Biochemist: A proline sits within a helical stretch rich in leucines and arginines on our target, a DinB family protein from Geothrix.

The target sequence is: MKGDAPALLQALDDRRRALLASLETLDPGTLQARPAPGAWSILEIVEHLVVAEQVILQGLPDPAALVDRPRSLRQRCTYPLVLLVLRLGIPVKVPSRRMLPTGTVPLAELRDRWDATHRWLRAYAEGLPPGGAGRAVFSHPVCGPITLSQALRMDRLHLEIHARQIKERRPA

The starting binder, a 78-residue miniprotein, is: QEESSSSSGGLSKRELARIFAAAIAALRAFINANGDFDDDEIDDIVDFVIDELFEDLGIDDEALKQQFKEFLKDFLKQ

Modelled complex:
């Protein structure tokens, strides 16, 4: 348990870097093209991934002041269902308007922001006391209290859904 | 010697019953809202959700987990 957050973070970081590298060969028109009215471009999907992480991470408590939060039975059941929704790729509304892309941020800036977010998250995880990543101290907007390890597993599934959407938007 | 217990994650029978009832209601609502799943898909959904639920709760009683899965699979296919 306490050793899985670093591995989860490394795997997540490797996957996001591979995704970004795959996009740097695409011309700006491909990055910005929307496949249909109301659908996101590749660039907007990447922006959504970056801002969704930023919104979720603002719920992380100070590592020096971890306080376990009680979890209701509904909250305990909601987490597996959210993972299922992500695994199946079922379309759902974003939980917060702050997670919606503006469409105005260039790829290079999104990379810089995403890199900074993951540097911060790695330092946060390294600063946790023993067993801290396994404590239900993170307040997720849909699931309520979850652990850092649970949040990272959820983030990986979220990344894979959007990576698939990006793949569908690439030229054949 | 007779003090070993099978683990239910430290949850009372009453707490387990309440958790199971909530899981049944949530899965029924999920299936009703998200389309016509066939029997194989319902099996996969139940397996995934109950595996994650038991892991989250710290319950390592495999017999109990399989009994709950089989109940849910039968119930949700009605």
């Amino acid at each position: 348990m306490k050793g899985d957050a670093p591995a989860l973070l490394q795997a997540l970081d490797d996957r996001r870097r591979a995704l970004l590298a795959s996009l740097e060969t695409l011309d700006p028109g491909t990055l910005q093209a929307r496949p249909a009215p109301g659908a996101w471009s590749i660039l907007e999907i990447v922006e959504h991934l970056v801002v969704a992480e930023q919104v979720i991470l603002q719920g992380l408590p100070d590592p020096a002041a971890l306080v376990d939060r009680p979890r209701s039975l509904r909250q305990r059941c909601t987490y597996p269902l959210v993972l299922l929704v992500l695994r199946l790729g079922i379309p759902v509304k974003v939980p917060s308007r702050r997670m919606l892309p503006t469409g105005t941020v260039p790829l290079a800036e999104l990379r810089d922001r995403w890199d900074a977010t993951h540097r911060w998250l790695r330092a946060y995880a390294e600063g946790l006391p023993p067993g801290g990543a396994g404590r239900a101290v993170f307040s997720h907007p849909v699931c309520g209290p979850i652990t850092l390890s649970q949040a990272l597993r959820m983030d990986r599934l979220h990344l894979e859904i959007h990576a698939r959407q990006i793949k569908e938007r690439r030229p054949a | 010697q007779e003090e070993s217990s099978s683990s239910s994650g430290g949850l009372s029978k009453r707490e387990l019953a309440r958790i199971f009832a909530a899981a049944i209601a949530a899965l029924r609502a999920f299936i009703n809202a998200n389309g016509d799943f066939d029997d194989d898909e319902i099996d996969d959904i139940v397996d995934f959700v109950i595996d994650e639920l038991f892991e989250d709760l710290g319950i390592d009683d495999e017999a109990l987990k399989q009994q709950f899965k089989e109940f849910l699979k039968d119930f949700l296919k009605q």

Structural biologist: Every structure and binding outcome here is a computed prediction, and none comes from an assay. The starting design has no reliably placed binding mode.

Biochemist: The first trial makes V49P and L53Y in the binder's second helix. Is that a stronger or weaker candidate?

Structural biologist: Weaker, the prediction suggests, so the start remains the current lead. Neither version docks convincingly, so contacts cannot explain it. Proline may disturb the helix, but the two changes are not separated.

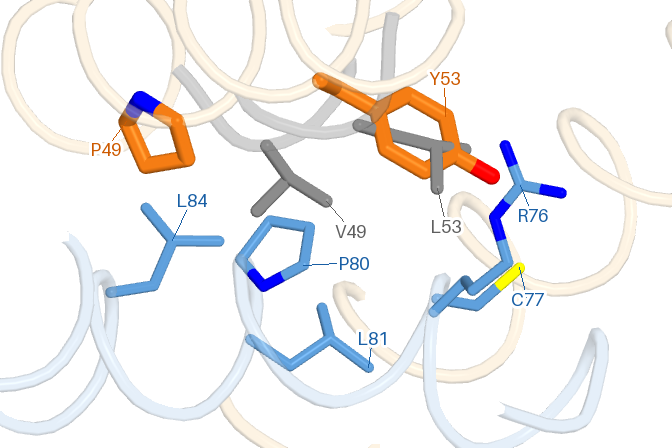
V49P and L53Y near target Cys77, Pro80 and Leu81, with old side chains gray, new ones orange and target residues blue. Dashes in these pictures mark polar contacts in a single prediction; the text goes by what most predictions agree on, which may be fewer bonds.

Biochemist: Does L11F, in a binder loop, weaken or strengthen the association?

Structural biologist: It is predicted to strengthen it, and is carried forward. The binder now settles into a defined position, though Phe11 makes no consistent contact with the target, leaving the gain unexplained.

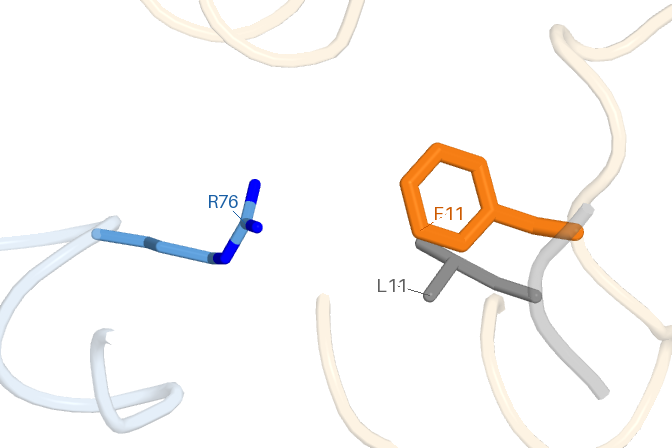
L11F with target Arg76.

Biochemist: What would you expect from I19Y, in the first helix?

Structural biologist: Probably weaker binding, so Ile19 stays. It rests against target Leu73, whereas the tyrosine variant has no dependable placement. A bulky ring with a polar tip may fit poorly against that leucine.

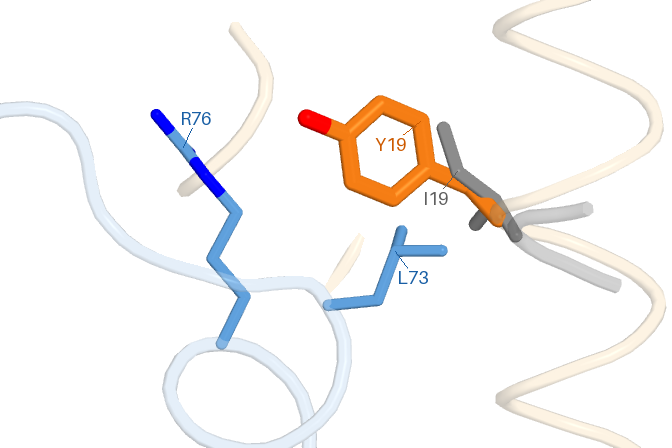
I19Y with target Leu73 and Arg76.

Biochemist: Does A22L, in the same helix, outperform the current lead?

Structural biologist: It does in the predictions, and takes over. Alanine only grazes target Leu73 and Cys77, while leucine nestles against both, and binder Phe37 gains contact with target Leu88. The longer nonpolar side chain plausibly fills a gap.

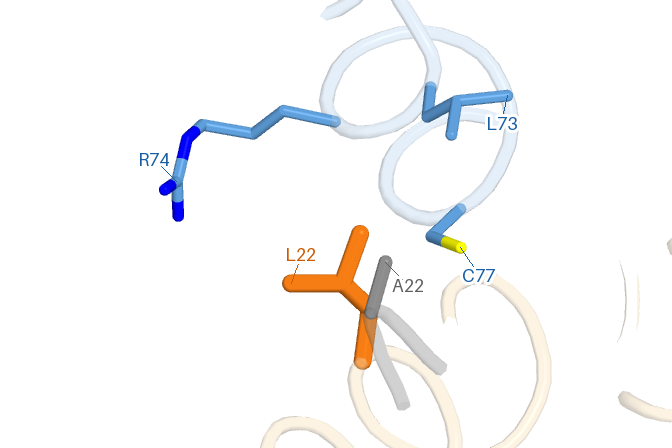
A22L with target Leu73, Arg74 and Cys77.

Biochemist: Is R18E, also in the first helix, a stronger or weaker binder?

Structural biologist: Neither; it is predicted to be about on par, and Arg18 stays. Both side chains lie against target Leu73, which suggests that their carbon stems matter more than their charges.

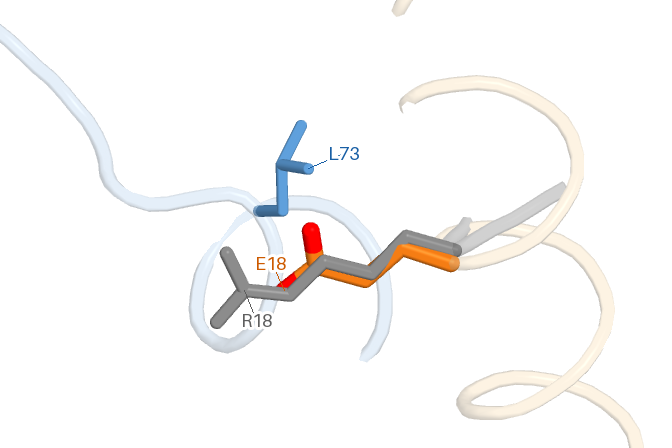
R18E with target Leu73.

Biochemist: Next come F37Y in a loop and F48Y in the second helix. A stronger or weaker candidate?

Structural biologist: Weaker, by the calculation, so both phenylalanines remain. Phe37 leans on target Leu88, but Tyr37 only brushes Leu88 and Ile90. Tyr48 keeps the contacts of Phe48 with target Leu83, Leu84 and Arg87. Hydroxyls may be unwelcome on this greasy surface, though neither change can be blamed individually.

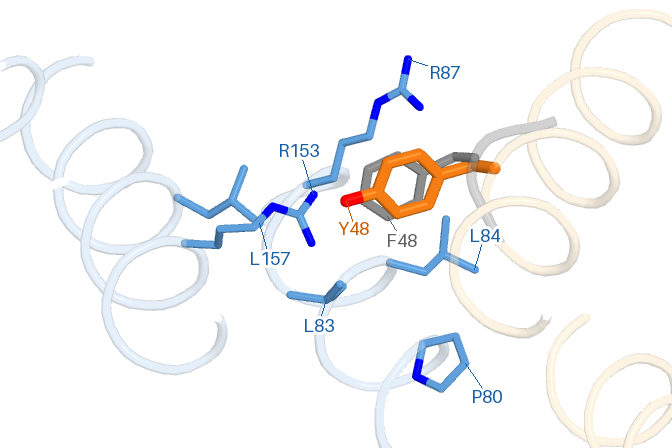
F48Y with target Leu83, Leu84 and Arg87 among its surroundings.

Biochemist: Do L53Y and L57Q, together in the second helix, weaken or strengthen the association?

Structural biologist: They weaken it greatly in the model, and are dropped. Leu53 sits against target Cys77 and Pro80, and Leu57 against Arg76. With both replaced, the binder has no clear placement. Added bulk at 53, added polarity at 57, or both could be responsible.

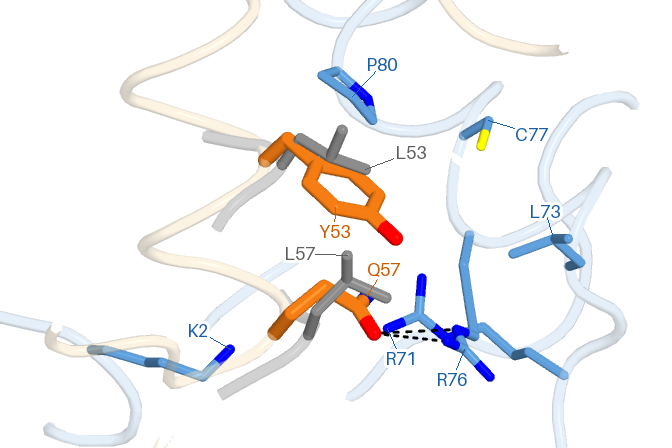
L53Y and L57Q with target Arg76, Cys77 and Pro80 among their surroundings.

Biochemist: What would you expect L57N alone to do?

Structural biologist: Probably weaken binding severely, so Leu57 stays. Asparagine still touches target Arg76 and adds a hydrogen bond to it. Binder Phe11 also reaches Arg76, and Glu55 reaches target Met1. However, binder Val49 loses target Leu81, and Asp56 loses its backbone hydrogen bond to Arg76. I infer that the new polar contact is a poor trade for leucine's nonpolar bulk.

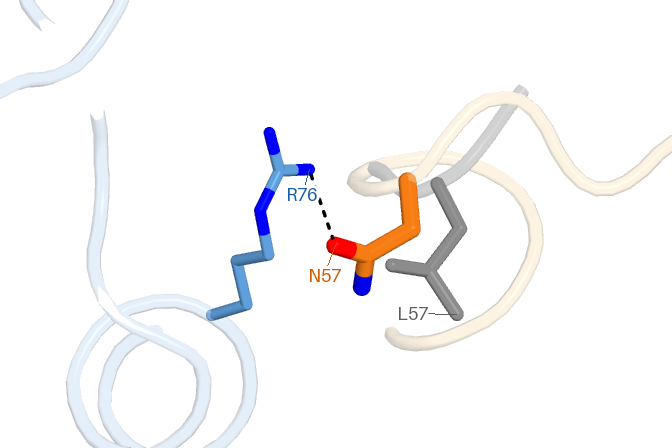
L57N with target Arg76.

Biochemist: Take N34F in the first helix with D36P in the following loop. Does that outperform the current lead?

Structural biologist: Yes, as modelled, and both changes are kept. Like Asn34, Phe34 meets target Ile90, but a nonpolar ring should suit isoleucine better than an amide does. Neither Asp36 nor Pro36 holds a contact with the target, though proline could stiffen the loop. Either change might supply the gain.

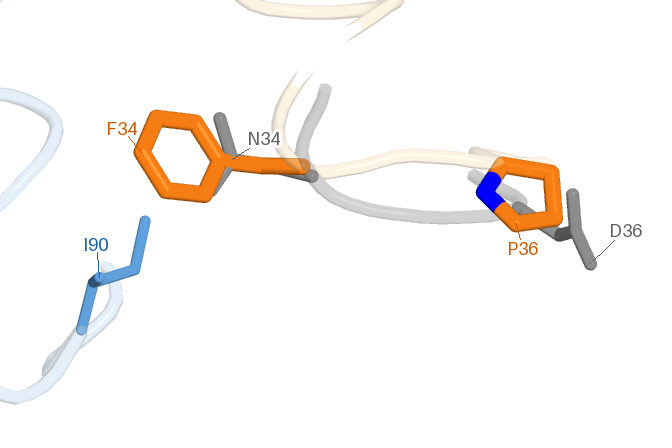
N34F and D36P with target Ile90.

Biochemist: Is F48R a stronger or weaker binder?

Structural biologist: Far weaker, by prediction, so it is discarded. Phe48 covers target Leu83, Leu84 and Arg87, while the arginine variant finds no settled position. A positive charge likely suits neither the leucines nor the target's own arginine.

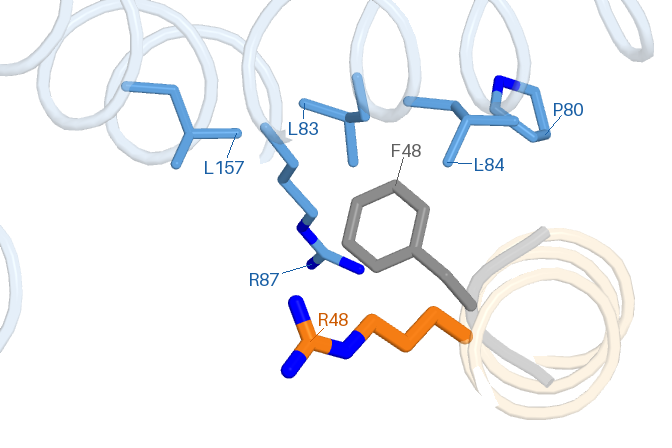
F48R with target Leu83, Leu84 and Arg87 among its surroundings.

Biochemist: Would L57E be a stronger or weaker candidate?

Structural biologist: Weaker, the model suggests, and Leu57 stays again. Glutamate retains the contact with target Arg76 and forms a salt bridge to it, as does binder Glu15. As with asparagine, a polar partner for the arginine's tip seems worth less than a leucine alongside it.

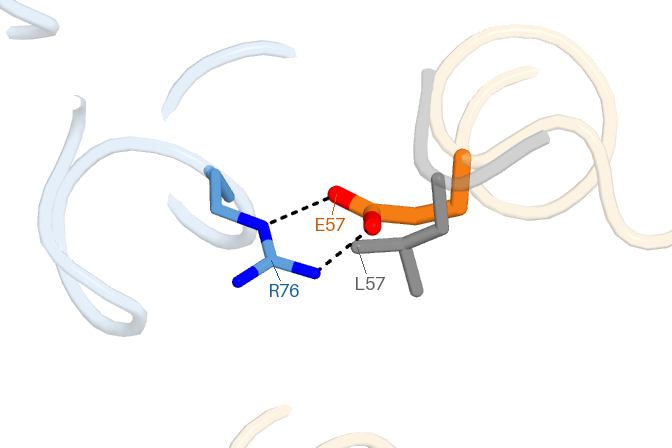
L57E with target Arg76.

Biochemist: Do A26G in the first helix and D74V in the third weaken or strengthen the association?

Structural biologist: They are predicted to strengthen it, and both join the current lead. Gly26 skims target Leu81 just as alanine does, and binder position 74 has no lasting target contact with either side chain. The gains lie elsewhere: binder Leu22 reaches target Arg74, Leu27 meets Leu81, and Phe30 meets Val85. Losing a methyl group may let the helix settle closer, but an indirect effect of Val74 is also possible.

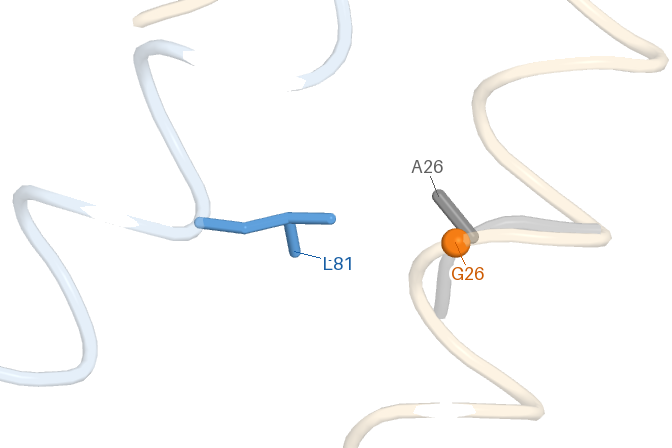
A26G with target Leu81.

Biochemist: What would you expect from R18E on this background?

Structural biologist: Probably no real difference in binding, so Arg18 remains. It now lies near the like charge of target Arg74. Glutamate removes that pairing and keeps the contact with Leu73, so the repulsion apparently costs little.

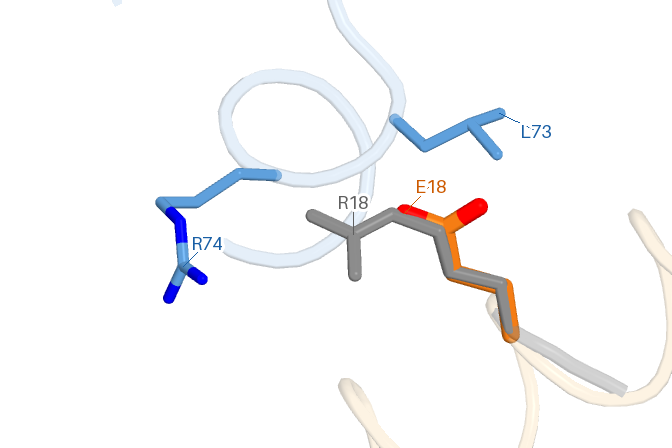
R18E with target Leu73 and Arg74.

Biochemist: Does I19F with F48I outperform the current lead?

Structural biologist: No, it is predicted to fall far short, and is set aside. Ile19 normally adjoins target Leu73, and Phe48 spans Leu83, Leu84 and Arg87, but this variant cannot be placed with confidence. Both replacements are nonpolar, so shape is the likely problem, at one position or both.

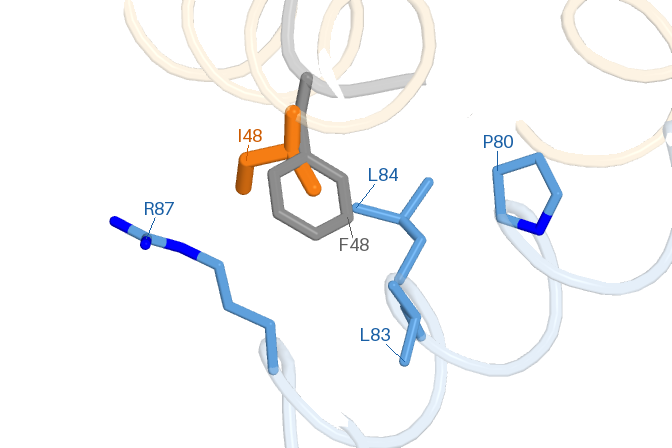
F48I with target Pro80, Leu83, Leu84 and Arg87.

Biochemist: Is G26D with F48L a stronger or weaker binder?

Structural biologist: Much weaker in the predictions, so neither change is kept. Asp26 presses on target Leu81, which glycine only skims, and forms a salt bridge with Arg74. Leu48 retains target Leu84 and Arg87 but misses Leu83. Binder Glu55 gains a hydrogen bond to the backbone of target Met1, yet Leu27 and Val49 both lose Leu81, and Asp56 loses its salt bridge with Arg76. Crowding at 26 or reduced coverage at 48 could each explain it.

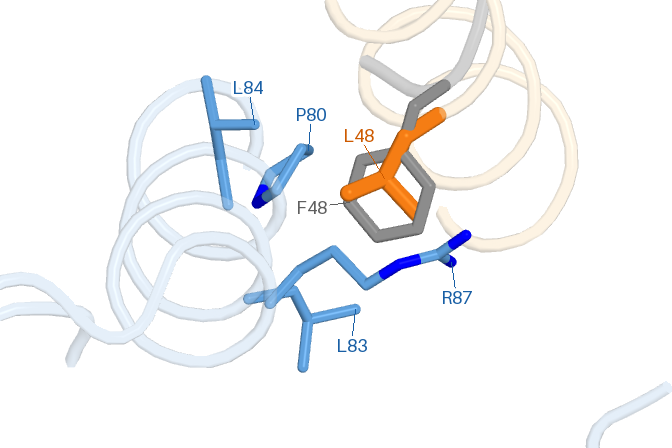
F48L with target Pro80, Leu83, Leu84 and Arg87.

Biochemist: Which design comes out best overall?

Structural biologist: The one carrying L11F, A22L, A26G, N34F, D36P and D74V. It is predicted to bind far better than the start, with a confidently modelled interface.

Its sequence is: QEESSSSSGGFSKRELARIFALAIAGLRAFINAFGPFDDDEIDDIVDFVIDELFEDLGIDDEALKQQFKEFLKVFLKQ

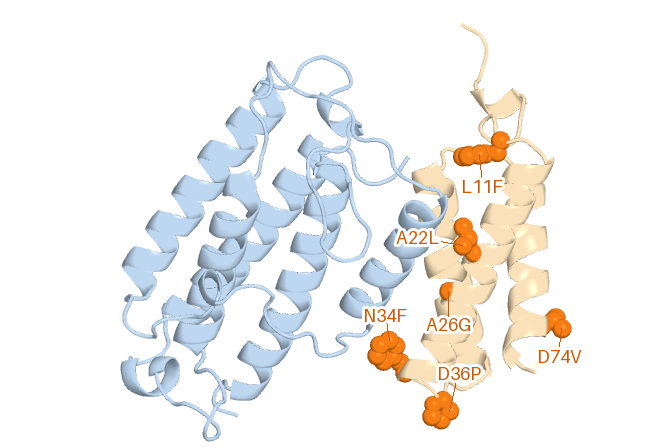
The final complex, with the target pale blue, the binder pale orange and side chains that differ from the start as orange spheres.

Biochemist: So what does this target want from a binder?

Structural biologist: The predictions favor broad nonpolar coverage of the target from Leu73 to Ile90. On the binder's first helix, Ile19 and Leu22 cover Leu73, with Leu22 extending to Arg74 and Cys77. Leu27 meets Leu81, and the rings of Phe30, Phe34 and loop residue Phe37 cover the far end, around Leu88 and Ile90. Position 18 accepts either charge tried, while a very small residue may suit 26, though that change is never tested alone.

On the second helix, they favor phenylalanine at 48 and aliphatic side chains at 45, 49, 53 and 57, against target Leu84, Leu81, Pro80, Cys77 and Arg76. Acidic residues add salt bridges, binder Glu52 to target Arg153 and Asp56 to Arg71 and Arg76, although no trial tests them directly.

They disfavor tyrosine at 19, arginine at 48, and asparagine or glutamate at 57, and every pair that replaces Phe48 or Leu53 also fares worse. Above all, they argue against giving up a well-fitted nonpolar side chain just to gain a hydrogen bond or salt bridge with a target arginine.